Side-chain replacements in a nanobody against a Trypanosoma RRM protein

The starting design is a 121-residue nanobody (VHH) modelled against an RRM domain-containing protein from Trypanosoma, whose sequence here may represent a single domain.

Target sequence: MSNRVCIRCPNSVSDEQALLRICSSFGDITDFSLLNSTSGSTTECAFQVEYEEAEDAVAAAGNMNGMEFDGSHLRVFVMRTGK

Starting binder sequence: QVQLVESGGGLVQPGGSLRLSCAASGIDIRNAPVGWYRQAPGKQRELVARSGSGRSPKYADSVKGRFTISRDNDKSTVYLQMNSLKPEDTAVYYCNILIVLRYSRSYIDSWGQGTQVTVSS

Co-folded model of the target and the binder:
């Protein structure tokens, strides 16, 4: 069971802190990583976010997937590797 | 309509304390992430404290142990208790509340107008 969420954005992300604030609405965050937000990608995560509770990660993915952000639509899903 | 009004800023000597308040109207803050940010002249706005849906708060390293974020959902008010203030805490402090609009897959990111905190001998 994974507590981690991948956020992919096709366009570059200019306001990473706004993404973090959005993610915070779904539960307590134990870690977040900015991976590649400057160029956009449909195959790589711009952010990975780890929640304290796995059900909060599920809620975040369900509510943020397809959300308009910064001129594009986010693709958000729970990661299945390791946890 | 959402409105955020900060208050409680002012001039204080190093080592002093202030309590900032952020009165929110037009929204239900019960499940919204709330936060305090600050911006010193010539610098970028930075996170000071954040509290998600009524859960454990997070703090910038520079303020841990000195600042405490809290909220009173019944009064729709967010607070920042600032103790052991230092000159480097001098900044305009802004309240932020973000609301996710689940039905429209969108969000509203609300900011107050700011309150000045000056720590000076």
């Amino acid at each position: 069971m994974s507590n981690r969420v991948c956020i992919r954005c096709p366009n570059s992300v200019s306001d990473e802190q706004a993404l973090l604030r959005i993610c915070s609405s779904f539960g307590d965050i134990t870690d977040f990583s900015l991976l590649n937000s400057t160029s956009g990608s449909t195959t790589e995560c711009a952010f990975q976010v780890e929640y304290e509770e796995a059900e909060d990660a599920v809620a975040a993915a369900g509510n943020m997937n397809g959300m308009e952000f910064d001129g594009s639509h986010l693709r958000v899903f729970v990661m299945r590797t390791g946890k | 309509q959402v409105q955020l009004v900060e208050s409680g800023g002012g001039l204080v000597q190093p080592g002093g304390s202030l309590r900032l308040s952020c009165a929110a109207s037009g929204i239900d803050i019960r499940n919204a992430p709330v936060g305090w940010y600050r911006q010193a002249p010539g610098k970028q706005r930075e996170l000071v404290a954040r509290s998600g849906s009524g859960r454990s708060p997070k703090y910038a390293d520079s303020v841990k142990g000195r600042f405490t974020i809290s909220r009173d959902n019944d009064k729709s008010t967010v607070y920042l208790q600032m103790n052991s203030l230092k000159p480097e805490d001098t900044a305009v402090y802004y309240c932020n509340i973000l609301i996710v609009l689940r039905y429209s897959r969108s969000y509203i990111d609300s900011w107050g107008q700011g309150t000045q905190v000056t720590v000076s001998s």

Residues are numbered sequentially along each chain, not by an antibody scheme. All structures, and all judgments of whether binding rises, falls or holds, come from computation rather than measurement.

The binder sits across the target helix carrying R21, I22, S24, S25 and F26. Its CDR1 and CDR3 cover this helix, while framework residues Y37 and W111 flank target R21. CDR2 reaches toward the acidic target residues D28 and D56, and CDR3 extends to the strand running from target G66 to F69. Each step modifies the best design so far, called the parent.

Step 1 is R55→N + K58→M, both in CDR2. Binder R55 lies against target G27 and D28 and forms a salt bridge with D56, while K58 hydrogen-bonds to the backbone of target I29. This form of the binder is predicted to grip about as tightly as the parent, which is retained. N55 only grazes target D28, and M58 has no lasting partner. New contacts, including a hydrogen bond from the binder's G54 backbone to target D28, may offset the losses.

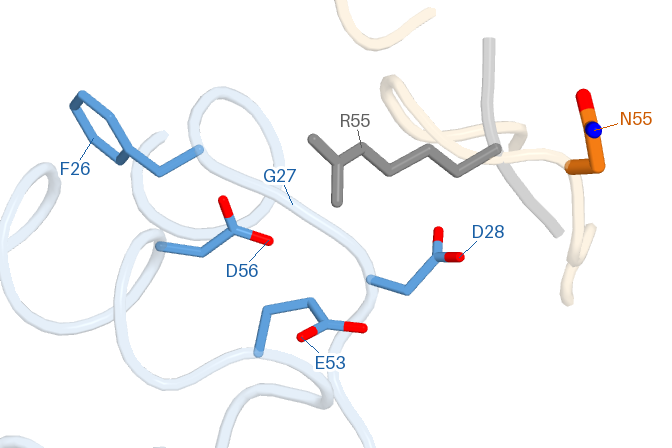
R55→N near target G27, D28 and D56, with the old side chain in gray, the new one in orange and target residues in blue. Only one of the repeated predictions is pictured each time, with dashes for its possible hydrogen bonds; the text follows the consensus of the predictions, so the two can differ.

Step 2 is R50→H + L98→V. In CDR2, R50 touches target L20 and hydrogen-bonds to S24; in CDR3, L98 rests on target R21 and I22. In this model, the pair appears to leave binding no better or worse, so the parent stands. H50 scarcely reaches target S24, but V98 keeps both of the leucine's partners, suggesting that a shorter hydrophobic side chain suffices there.

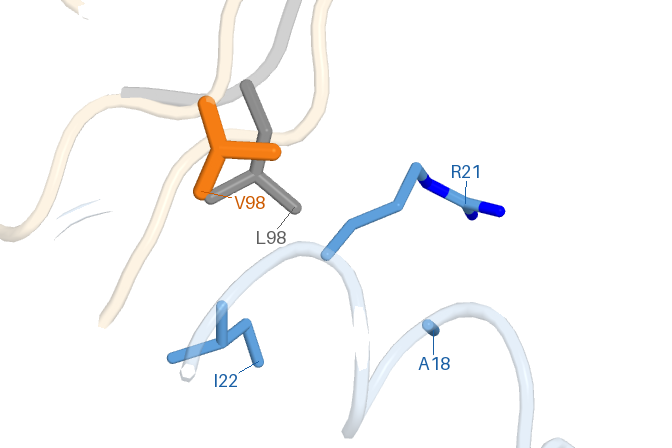
L98→V beside target A18, R21 and I22.

Step 3 is V100→A + S106→P, both in CDR3. Binder V100 sits against target F26, and S106 brushes target M67. Predicted binding is far looser, and the pair is dropped. The variant cannot be placed reliably on the target. Alanine offers less nonpolar surface, and proline restricts the loop backbone, so either could be responsible.

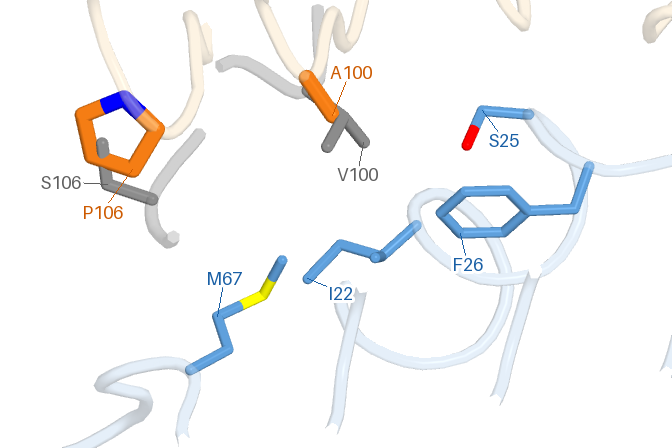
V100→A + S106→P laid onto the parent's pose, near target I22, S25, F26 and M67.

Step 4 is L98→M + R105→L, both in CDR3. L98 contacts target R21 and I22, while R105 hydrogen-bonds to the backbone of target N65 and pairs main chain to main chain with E68. Once these replacements are in the sequence, affinity is expected to be lower, and the parent is kept. No dependable pose emerges. Leucine lacks arginine's side-chain hydrogen-bond donors, a plausible cost, though the flexible methionine may also contribute.

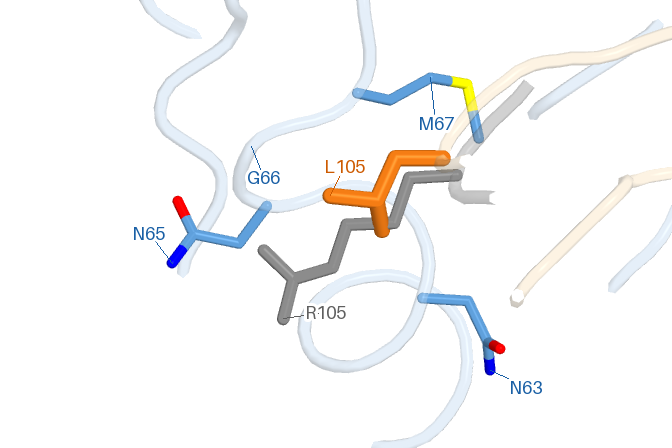
R105→L near target N63, N65, G66 and M67.

Step 5 is G54→H + L98→V. G54 in CDR2 has no persistent contact, and L98 lies on target R21 and I22. This form is predicted to grip the target far more tightly and becomes the parent. H54 hydrogen-bonds to target D56, V98 adds target S25, and binder V100 reaches N63. Binder R55 moves off target D28, gaining contact with E53 and a salt bridge with E55. The histidine plausibly anchors CDR2 on this acidic patch, although neither replacement is tested alone.

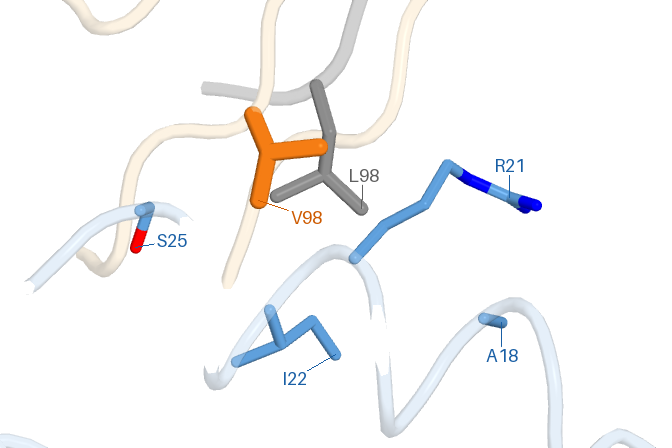
L98→V beside target A18, R21, I22 and S25.

Step 6 is V98→I + R105→G. V98 touches target R21, I22 and S25, and R105 now lies against target G66 while keeping its main-chain bond to E68. In this model, the pair appears to leave the binder much worse at binding, and it is discarded. The complex has no well-defined arrangement. Glycine removes the side chain and may loosen CDR3, but an effect of the larger isoleucine cannot be excluded.

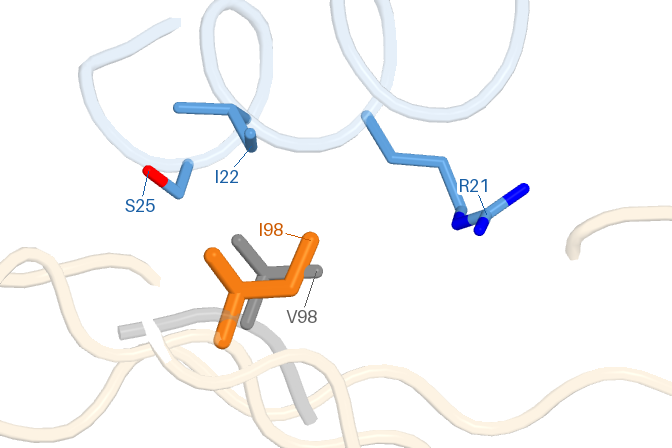
V98→I near target R21, I22 and S25.

Step 7 is R105→N + Y107→V. Binder R105 meets target G66 and E68, and Y107, also in CDR3, covers target I22, M67 and F69. The computed binding is much looser, leaving the parent in place. Again the binder's position is uncertain. Shortening both side chains probably weakens CDR3's hold on the target strand and the hydrophobic patch beside it.

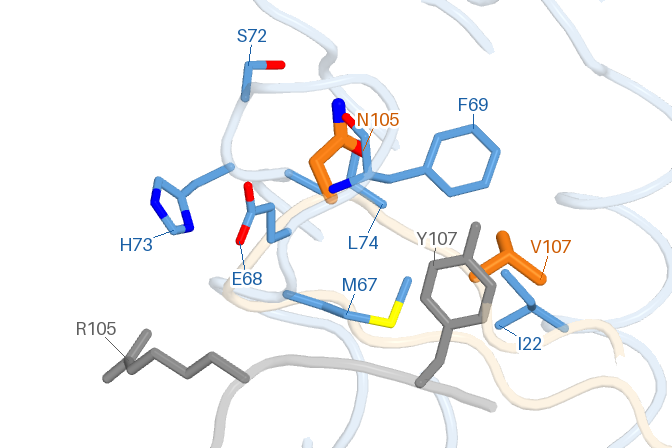
R105→N + Y107→V laid onto the parent's pose, near target I22, M67, E68 and F69.

Step 8 is S56→P + K58→R, both in CDR2. In this parent, S56 has no stable contact, and K58 forms salt bridges with target D28 and E52. With the pair in place, affinity is predicted to be higher, and the variant becomes the parent. R58 keeps the lysine's partners and P56 gains none, so the contacts do not explain the improvement. Proline may stiffen the loop, or arginine's broader charged group may suit the carboxylates better.

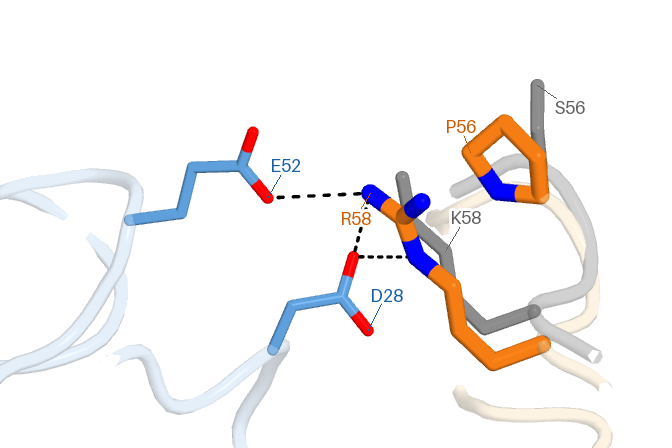
K58→R + S56→P near target D28 and E52.

Step 9 is P33→T + V100→I. P33 in CDR1 rests on target S25, and V100 contacts target F26, N63 and M67. This form is expected to grip more tightly and is carried forward. T33 stays on target S25, which I100 now also reaches. Binder R105 gains hydrogen bonds to the backbone of target G62 and N65, while V98 loses target I22. Isoleucine's extra carbon may fill the space between the target helices better, though the threonine could share the credit.

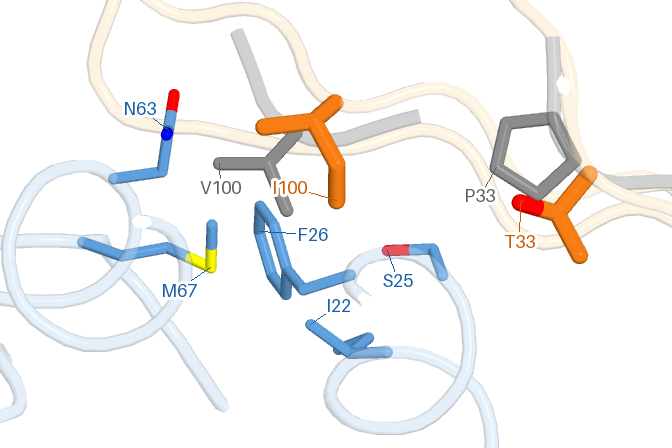
V100→I + P33→T near target S25, F26, N63 and M67.

Step 10 is G52→L + I99→L, in CDR2 and CDR3 respectively. Neither original residue touches the target consistently. In this model, binding appears essentially unchanged, and the parent is retained. L52 settles against target S25 and G27, while L99 remains unengaged. Extra nonpolar contact with these small target residues seems to add little.

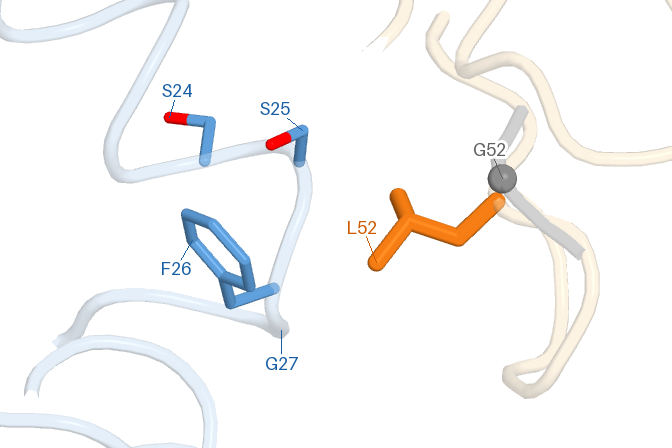
G52→L beside target S24, S25, F26 and G27.

Step 11 is R50→L + D109→A. R50 lies against target S24, and D109 in CDR3 forms a salt bridge with target R21. The variant is predicted to bind far more loosely and is set aside. L50 hardly meets target S24, and A109 loses the salt bridge. Binder H54 and R55 also lose their bonds to target D56 and E55, respectively. Since histidine at position 50 is tolerated in step 2, the missing charge opposite target R21 is the likelier cause.

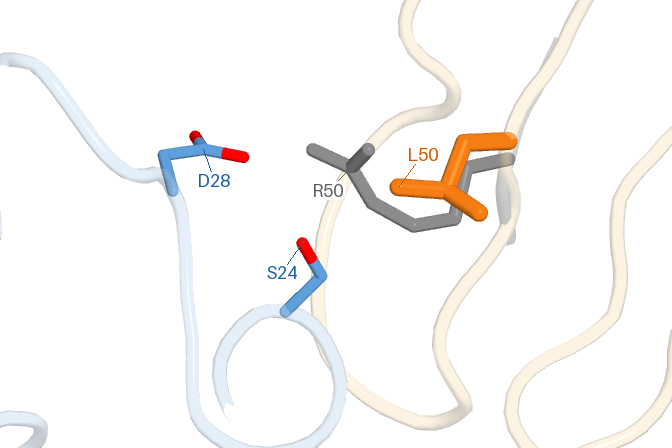
R50→L near target S24 and D28.

Step 12 is N96→D + R105→M. N96 in CDR3 grazes target R21, while R105 now hydrogen-bonds to the backbone of target G62, N63 and N65 and pairs with E68. Once both are replaced, affinity is expected to be far lower, so the parent stays. No reliable pose is found. Methionine is long but cannot donate side-chain hydrogen bonds to the carbonyls at the end of the target helix. The added negative charge may also matter.

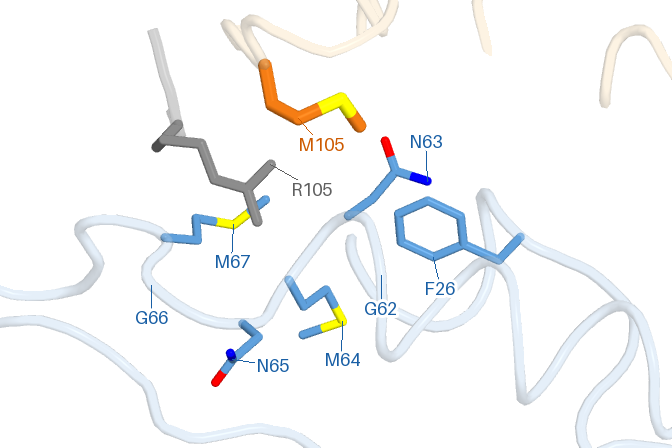
R105→M laid onto the parent's pose, near target G62, N63, N65 and G66.

Step 13 is R55→S + R105→S. Binder R55 touches target E53 and forms salt bridges with E55 and D56; R105 binds the target backbone at G62, N63, N65 and E68. This form is predicted to grip far less tightly and is not kept. S55 only skims target D28, and S105 retains just the main-chain bond to E68. The links from binder H54 to target D56 and binder R58 to target E52 also disappear. Serine is probably too short to substitute for arginine at these sites.

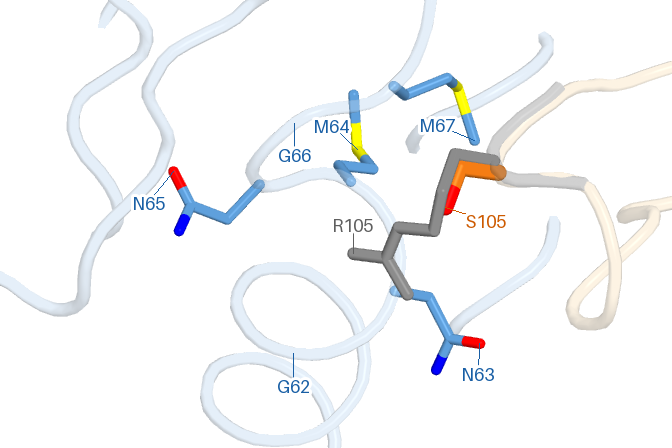
R105→S near target G62, N63, N65 and G66.

Step 14 is I100→F + D109→K. I100 nestles among target S25, F26, N63 and M67, and D109 pairs with target R21. In this model, the binder appears much worse at binding, and the parent is unchanged. The variant adopts a different pose, with F100 unengaged and K109 meeting target D31, F32 and S33. Repulsion from target R21, crowding by the aromatic ring, or both could displace it.

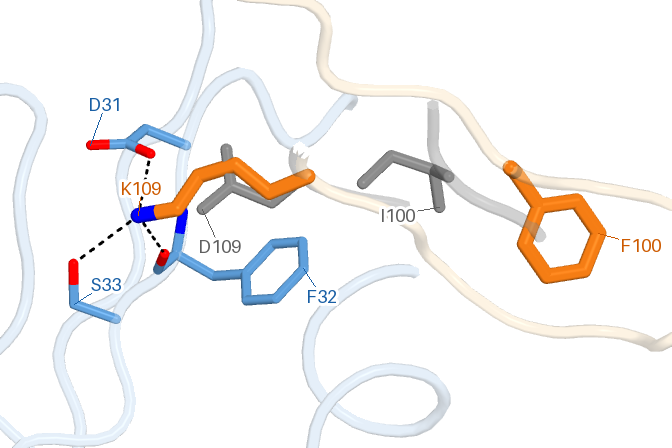
D109→K + I100→F near target D31, F32 and S33, with the old binder laid onto the new pose.

Step 15 is R105→L + Y107→W. R105 bonds to the target backbone at G62, N63, N65 and E68, and Y107 covers target I22, M67 and F69. Modelled binding is looser, and the pair is dropped. W107 keeps the tyrosine's partners and adds a hydrogen bond to the target E68 backbone. L105 touches target G66 and still pairs with E68, but loses the other hydrogen bonds, which the tryptophan apparently cannot make up for.

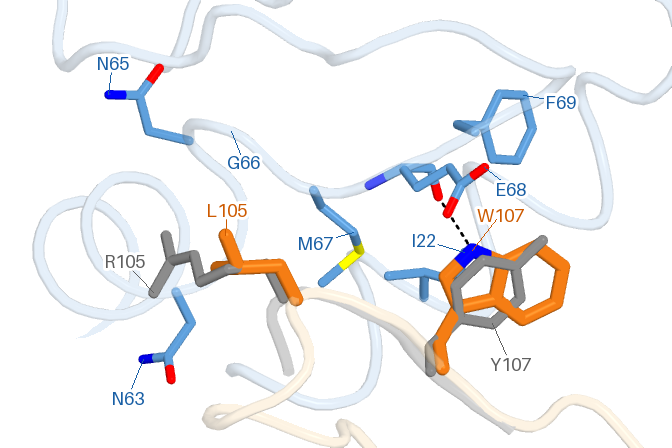
R105→L + Y107→W near target I22, N63, N65, M67, E68 and F69.

Step 16 is H54→V + Y107→V. H54 hydrogen-bonds to target D56 and the F26 backbone, while Y107 spans target I22, M67 and F69. With both valines present, affinity is expected to be lower, and the parent holds. V54 makes no lasting contact, V107 no longer reaches target F69, and binder R58 loses its salt bridges. Valine seems to supply neither the histidine's polarity nor the tyrosine's reach.

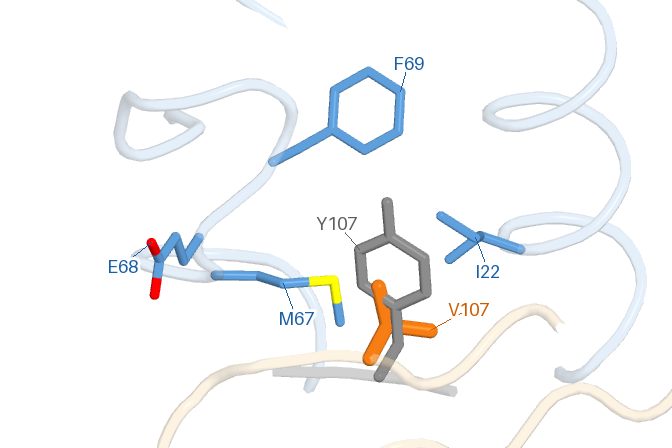
Y107→V beside target I22, M67, E68 and F69.

Step 17 is N96→D + R102→Y, both in CDR3. N96 lightly touches target R21, and R102 lies along target N63. This form is predicted to grip much less tightly and is discarded. D96 gains a salt bridge with target R21, but Y102 only brushes target N63, and binder I100 loses that residue. Poorer packing there may outweigh the new bridge, or D96 may compete with binder D109; the contacts do not settle the cause.

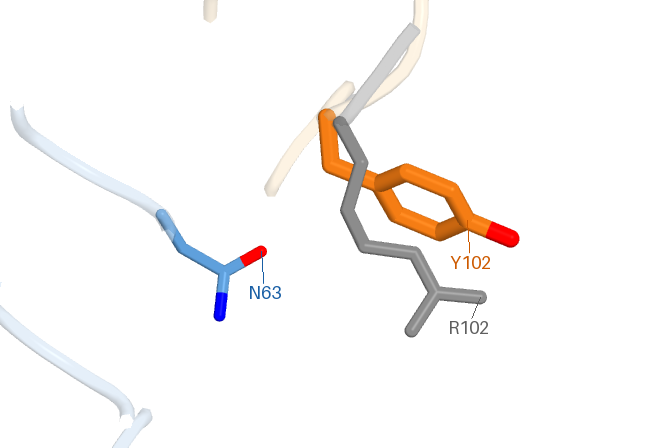
R102→Y beside target N63.

Step 18 is T33→S + H54→L. T33 rests on target S25, and H54 bonds to target D56 and the F26 backbone. In this model, the pair appears to leave the binder worse at binding, so the parent remains. S33 keeps its contact, whereas L54 finds no partner and binder R50 leaves target S24. As in step 16, a nonpolar residue at position 54 cannot form the histidine's hydrogen bonds, which probably contributes to the decline.

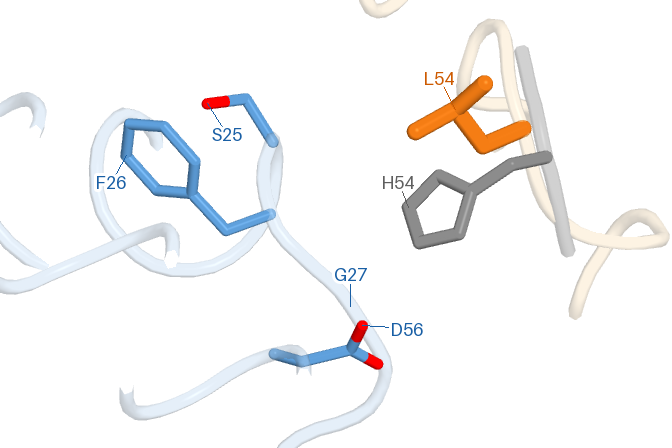
H54→L near target S25, F26, G27 and D56.

The best design is the product of step 9, carrying P33→T + G54→H + S56→P + K58→R + L98→V + V100→I. It is predicted to bind far better than the starting design, with a confidently modelled interface.

Final binder sequence: QVQLVESGGGLVQPGGSLRLSCAASGIDIRNATVGWYRQAPGKQRELVARSGSHRPPRYADSVKGRFTISRDNDKSTVYLQMNSLKPEDTAVYYCNIVIILRYSRSYIDSWGQGTQVTVSS

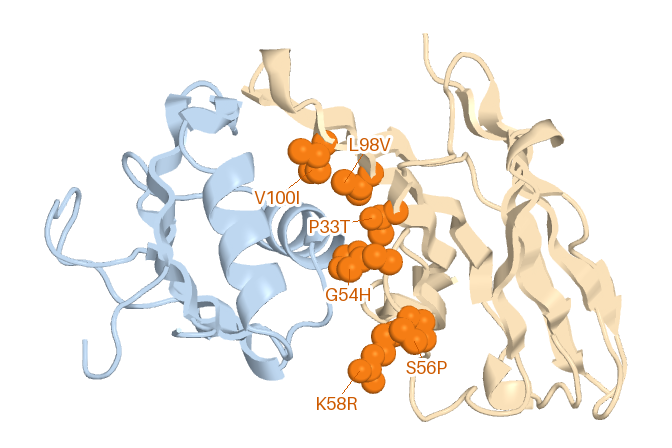
The whole final complex, with the target in pale blue, the binder in pale orange and side chains that differ from the start as orange spheres.

Because replacements come in pairs, preferences at single positions remain inferences. In CDR3, the predictions favor a compact hydrophobic residue such as valine at 98, isoleucine at 100 against target F26 and M67, and an aromatic ring at 107 over target I22, M67 and F69. They favor arginine at 105 for bonding to the target backbone, since every variant lacking it fares worse, and aspartate at 109 opposite target R21. In CDR2, they favor a hydrogen-bonding histidine at 54 and arginines at 55 and 58 facing target D28, E52, E55 and D56, although the starting design tolerates losing both positive charges. The predictions weigh against nonpolar residues at 54, alanine or phenylalanine at 100, valine at 107, and removing or reversing the charge at 109. Neither added bulk at 52 nor an extra acid at 96 shows a computed benefit, despite the new contacts each makes.